Designing an antibody Fv against a SnoaL-like domain-containing protein from Mycobacteriaceae

Target: MTAAVSSAGRLSREAAMAGDKDAWLALFADDAIVEDPIGPSHFDPEGRGHRGKAAIARFFDMAIAPSQLEFHFDKTYVCGDEEANVGHIVIVASGYRVVAEGVFTYRVNADGKIVALRAYWELDKAAASAQPV

Starting design: VH: QVQLVQSGAEMKKPGASVKVSCKASGYTFTYRFIHWVRQAPGQGLEWMGWIDPFDGEANYAQKFQDWVTMTRDTSINTAYMELRLRSDDTAVYYCARTIDNIFLSGLGDWGQGTLVTVSS VL: DIQMTQSPSFLSASVGDRVTITCRASQGVRFELAWYQQKPGKAPKLLIYAAKILARGVPSRFGGSGSGTEFTLTISSLQPEDFATYYCQQDKSSPYTFGPGTKVEIK

The site spans helices carrying Arg58, Met62, Asp124 and Ala127, strands carrying Ile91, Tyr96 and Val98, and loops carrying His42, Pro45 and Trp121. Binder residues are marked VH or VL, and unmarked ones are the target's. Numbering is sequential along each chain.

All structures and binding outcomes here are computed rather than measured. Each step is compared with the incumbent, the best design so far.

Step 1. Problem: Would swapping VL isoleucine 53 to asparagine tighten or loosen the predicted grip? Solution: Neither, likely, so the incumbent stays. The polar side chain still meets Tyr96 but loses Ala130, whose backbone gains a hydrogen bond from VL Lys52. The two effects may cancel.

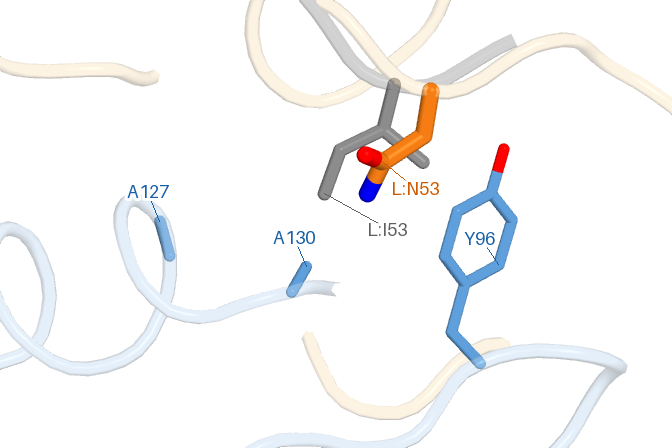
VL isoleucine 53 to asparagine beside Tyr96, Ala127 and Ala130, with the old side chain gray, the new one orange and the target's residues blue. Each close-up shows one of several predicted models, with close polar atoms joined by dashes; the text goes by what most predictions agree on, which may be fewer bonds.

Step 2. Problem: What's the verdict on VH asparagine 59 to threonine, VH aspartate 100 to glycine and VL phenylalanine 31 to tryptophan? Solution: Unfavourable, with far weaker predicted binding; all are dropped. The old residues graze Glu46, make a backbone hydrogen bond to Ser94 and lie against Asp124, respectively. Glycine might loosen CDR-H3, or tryptophan crowd the helix, but without a reliable modelled complex the cause stays open.

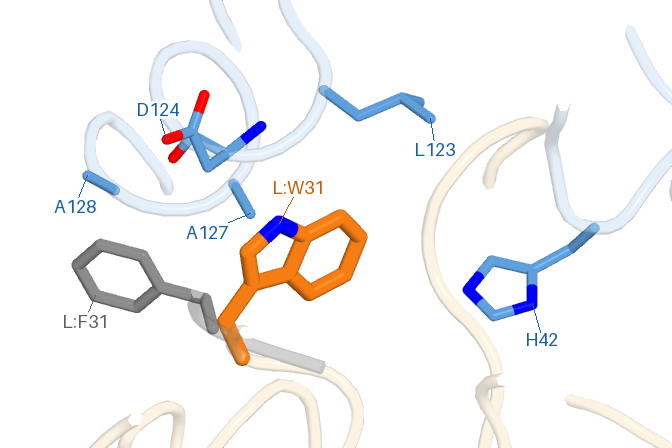
VL phenylalanine 31 to tryptophan, with Leu123, Asp124 and Ala127.

Step 3. Problem: Could VH serine 105 to arginine and VL arginine 30 to leucine boost binding? Solution: No, they likely reduce it, and the incumbent holds. The positions still touch His42 and Asp124, respectively. However, a positive charge beside Asp124 is gone and VL Glu32 now sits near that acid, so repulsion may contribute.

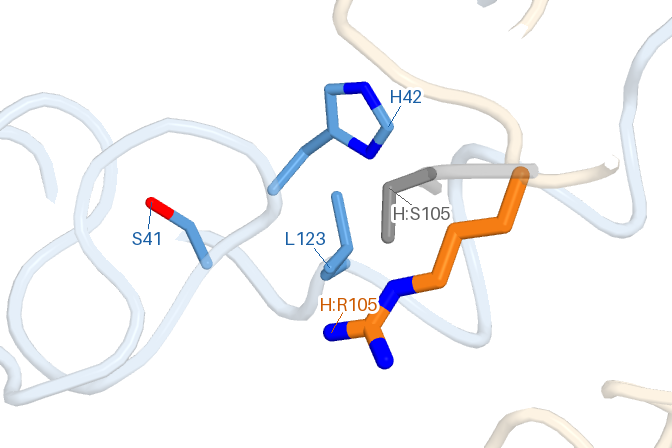
VH serine 105 to arginine, with Ser41, His42 and Leu123.

Step 4. Problem: Hypothetically, would VH phenylalanine 54 to asparagine, VH phenylalanine 103 to lysine and VL isoleucine 53 to methionine make binding worse or better? Solution: Far worse, by prediction, and none is kept. No trustworthy arrangement emerges. VH Phe54 ordinarily covers Ala54, Ala55 and Arg58, while VH Phe103 meets Val98 and Ala127. Putting polar or charged groups on these largely nonpolar patches is plausibly costly.

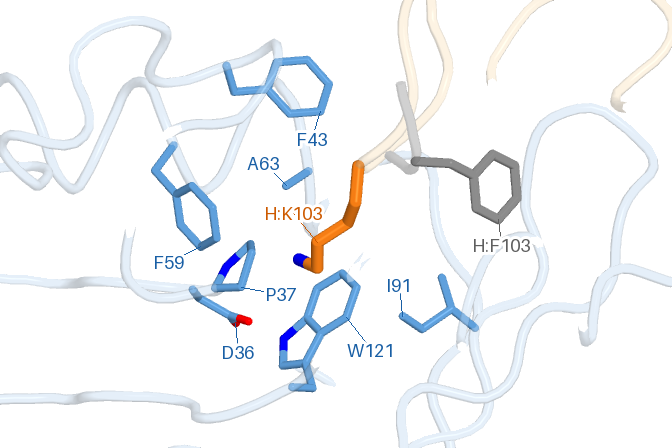
VH phenylalanine 103 to lysine, with Phe43, Ile91 and Trp121.

Step 5. Problem: Is VH isoleucine 102 to phenylalanine expected to increase affinity? Solution: No; little change is expected, and isoleucine stays. The ring keeps Ile91 and trades Phe43 for Val98 and Trp121, apparently exchanging one hydrophobic fit for another as good.

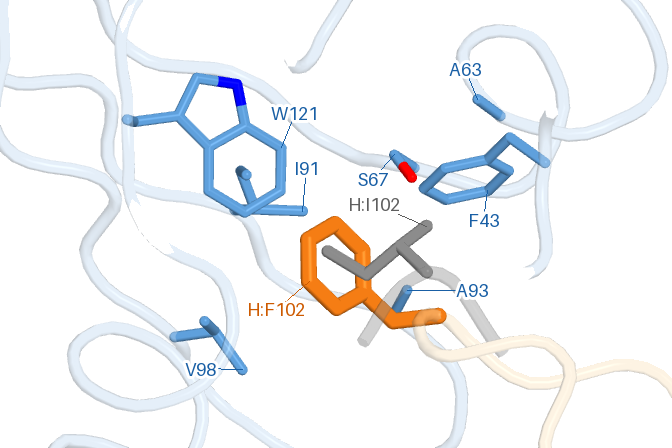
VH isoleucine 102 to phenylalanine, with Phe43, Ile91, Val98 and Trp121.

Step 6. Problem: What does VH leucine 104 to phenylalanine do to the predicted strength of the complex? Solution: Strengthens it, giving a new incumbent. Leucine only brushes His42, whereas the larger ring rests on Ala127. That nonpolar contact seems to outweigh the lost backbone hydrogen bond from VH Asp100 to Ser94.

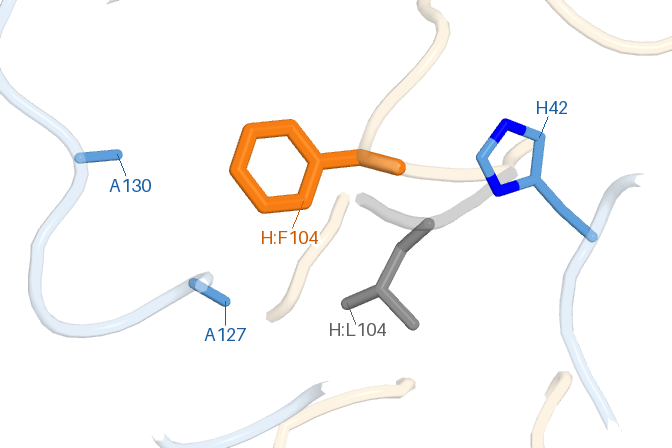
VH leucine 104 to phenylalanine, with His42, Ala127 and Ala130.

Step 7. Problem: Would VH tyrosine 31 to asparagine and VH asparagine 101 to aspartate tighten or loosen the modelled grip? Solution: Tighten it, and both carry forward. VH Asn31 retains Met62 but gives up Arg58 and a hydrogen bond to Asp61. Position 101, previously just skimming Ser94, now hydrogen-bonds to Tyr96 and, through its backbone, to His42. This anchoring may repay the loss, though neither swap is tested alone.

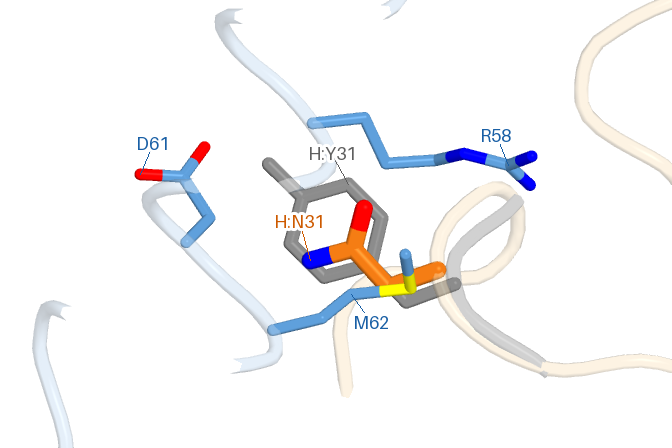
VH tyrosine 31 to asparagine, with Arg58, Asp61 and Met62.

Step 8. Problem: What's the verdict on VH aspartate 52 to tryptophan and VH phenylalanine 54 to tyrosine? Solution: Unfavourable, with much weaker predicted binding; both are discarded. Tryptophan forfeits the salt bridge to Arg58 and hardly reaches Phe43. Tyrosine keeps Arg58 but leaves Ala54 and Ala55, and VH Thr30 loses its backbone hydrogen bond to Arg58. The hold on this helix appears to unravel.

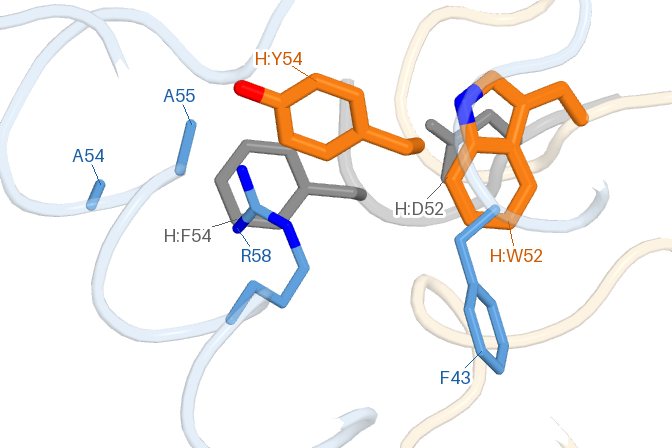
VH phenylalanine 54 to tyrosine and VH aspartate 52 to tryptophan, with Phe43, Ala54, Ala55 and Arg58.

Step 9. Problem: Could VL phenylalanine 31 to tyrosine boost binding? Solution: No, binding likely stays level, so phenylalanine remains. The ring shifts from Leu123 to Ala127 while staying against Asp124, and the added hydroxyl finds no evident partner.

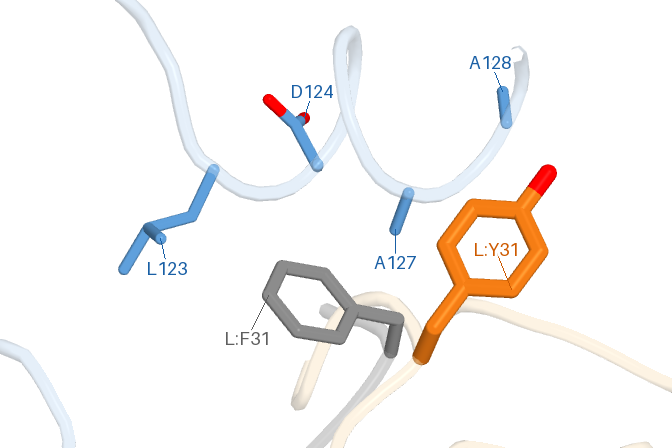
VL phenylalanine 31 to tyrosine, with Leu123, Asp124 and Ala127.

Step 10. Problem: Would VH phenylalanine 104 to valine, VL arginine 30 to tyrosine and VL lysine 52 to leucine make predicted binding worse or better? Solution: Much worse, so the incumbent stands. Valine gains a backbone hydrogen bond to His42 but abandons Tyr96 and Ala127. VL Tyr30 lies against Asp124, and VL Leu52 loses lysine's faint touch on Ala127 and Ala128. CDR-H3 also slips off Ile91 and Ala93. Lost nonpolar packing probably outweighs new hydrogen bonds, including those to Ser94.

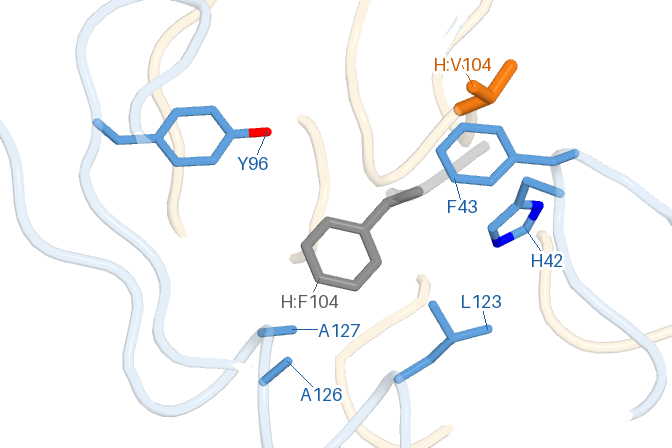
VH phenylalanine 104 to valine, with His42, Tyr96 and Ala127.

Step 11. Problem: Are VH isoleucine 102 to proline, VH serine 105 to proline and VL lysine 92 to arginine expected to increase affinity? Solution: Yes, an increase is expected, and all join the incumbent. VH Pro102 keeps Ala63, Pro66 and Ala93 but releases Phe43, while VH Pro105 stays on His42. VL position 92 makes no lasting contact either way. Nearby, VH Arg32 reaches Met62 and VH Phe103 reaches Leu123. The prolines may stiffen CDR-H3 in a useful shape.

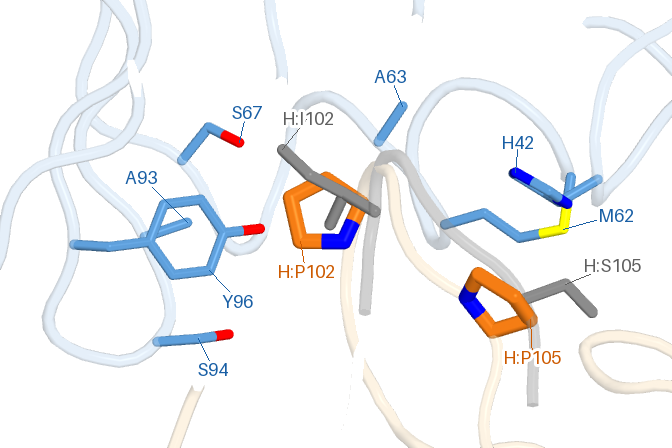
VH isoleucine 102 to proline and VH serine 105 to proline, with His42, Ala63 and Ala93.

Step 12. Problem: What do VH aspartate 100 to arginine, VH aspartate 101 to methionine and VH phenylalanine 103 to methionine do to the complex's computed strength? Solution: Weaken it, and none survives. VH Arg100 merely grazes Met62 and Ser94. VH Met101 touches Ala93 but loses aspartate's hydrogen bonds to Ser94 and Tyr96. VH Met103 keeps Ile91 and Trp121 while shedding Tyr96, Val98 and Leu123. Losing the polar anchor is one plausible cause.

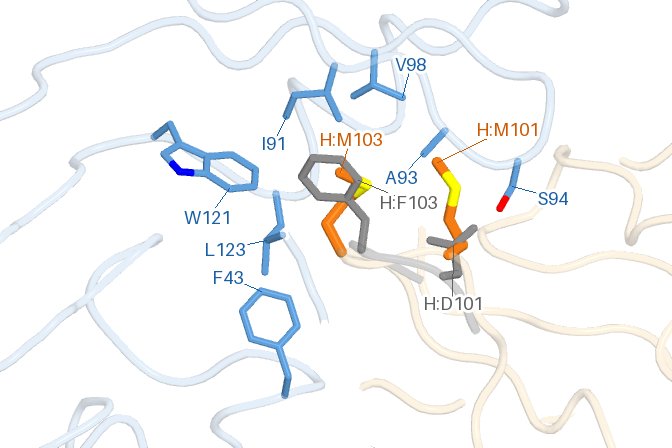
VH phenylalanine 103 to methionine and VH aspartate 101 to methionine, with Ile91, Ala93, Ser94 and Trp121.

Step 13. Problem: Would VH phenylalanine 54 to leucine, VH phenylalanine 104 to methionine and VH proline 105 to arginine tighten or loosen the predicted grip? Solution: Loosen it, leaving the incumbent in place. Leucine loses Ala54, and methionine keeps Ala127 but loses Tyr96. New hydrogen bonds to Ser41, His42 and Glu46 apparently cannot compensate for removing both aromatic rings and the proline.

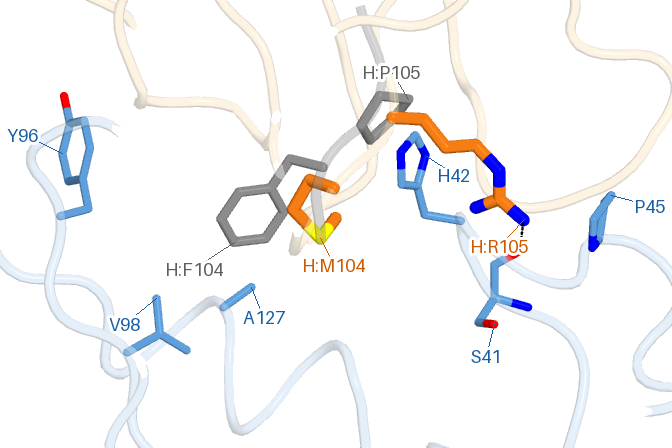
VH phenylalanine 104 to methionine and VH proline 105 to arginine, with Ser41, His42, Tyr96 and Ala127.

Step 14. Problem: What's the verdict on VH phenylalanine 103 to valine, VL arginine 30 to glycine and VL isoleucine 53 to leucine? Solution: Favourable: predicted binding improves, and all are kept. Valine holds just Ile91 and Trp121, as methionine does in step 12, so these contacts alone cannot explain the gain. VH Asp101 and VH Phe104 also leave Tyr96. Meanwhile, VL Leu53 adds Ala130 to its Tyr96 contact. Glycine scarcely meets Asp124, but VL Phe31 gains a backbone hydrogen bond there and reaches Ala128, while VL Glu32 meets Leu123. Smaller side chains may let VL settle closer.

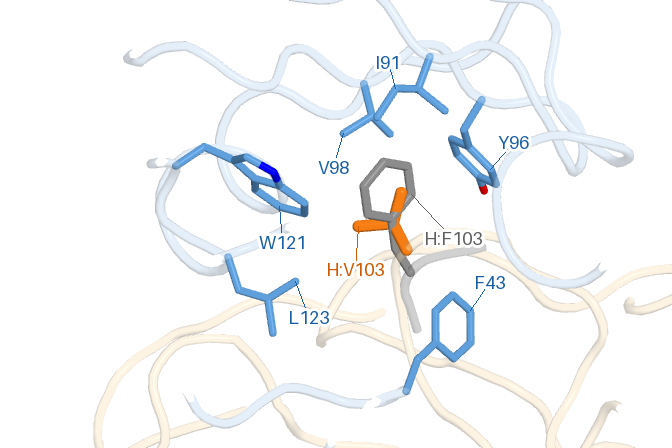
VH phenylalanine 103 to valine, with Ile91, Tyr96 and Trp121.

The best design combines steps 6, 7, 11 and 14 and is predicted to bind far better than the start, with a confidently modelled interface.

Final design: VH: QVQLVQSGAEMKKPGASVKVSCKASGYTFTNRFIHWVRQAPGQGLEWMGWIDPFDGEANYAQKFQDWVTMTRDTSINTAYMELRLRSDDTAVYYCARTIDDPVFPGLGDWGQGTLVTVSS VL: DIQMTQSPSFLSASVGDRVTITCRASQGVGFELAWYQQKPGKAPKLLIYAAKLLARGVPSRFGGSGSGTEFTLTISSLQPEDFATYYCQQDRSSPYTFGPGTKVEIK

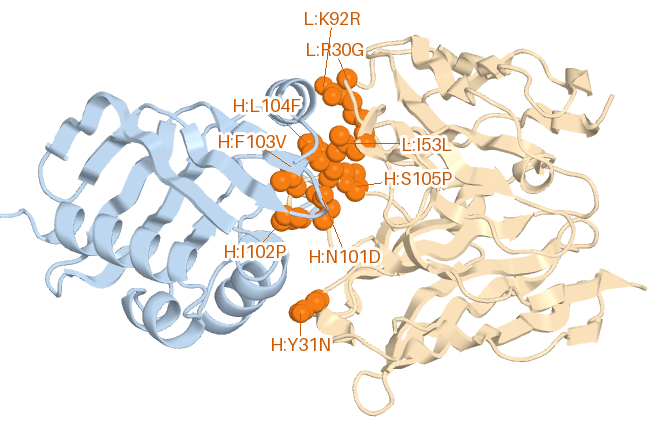
The final complex, with the target pale blue, the binder pale orange and side chains that differ from the start as orange spheres.

What does this target want? Around Arg58, the predictions favour an acid at VH 52, phenylalanine at VH 54 and the backbone hydrogen bond from VH Thr30. VH Phe33 and VH Trp50 cover Pro45, and VH Glu57 pairs with Arg48.

In CDR-H3 they favour aspartate at 101 for Ser94, prolines at 102 and 105, and a compact hydrophobe at 103 against Ile91 and Trp121. The clearest single gain is phenylalanine at VH 104, which finally lies on Val98, Leu123 and Ala127.

In VL they favour glycine at 30, phenylalanine or tyrosine at 31, and leucine at 53 over Tyr96 and Ala130. In the final model, VL Lys52 hydrogen-bonds to the backbone of Ala127 and Ala128, and VL Arg92 forms a salt bridge with Asp124.

The predictions discourage breaking the Arg58 salt bridge, replacing the phenylalanines at VH 54 or 104, and placing lysine at VH 103 or arginine at VH 105, though each warning rests on grouped swaps.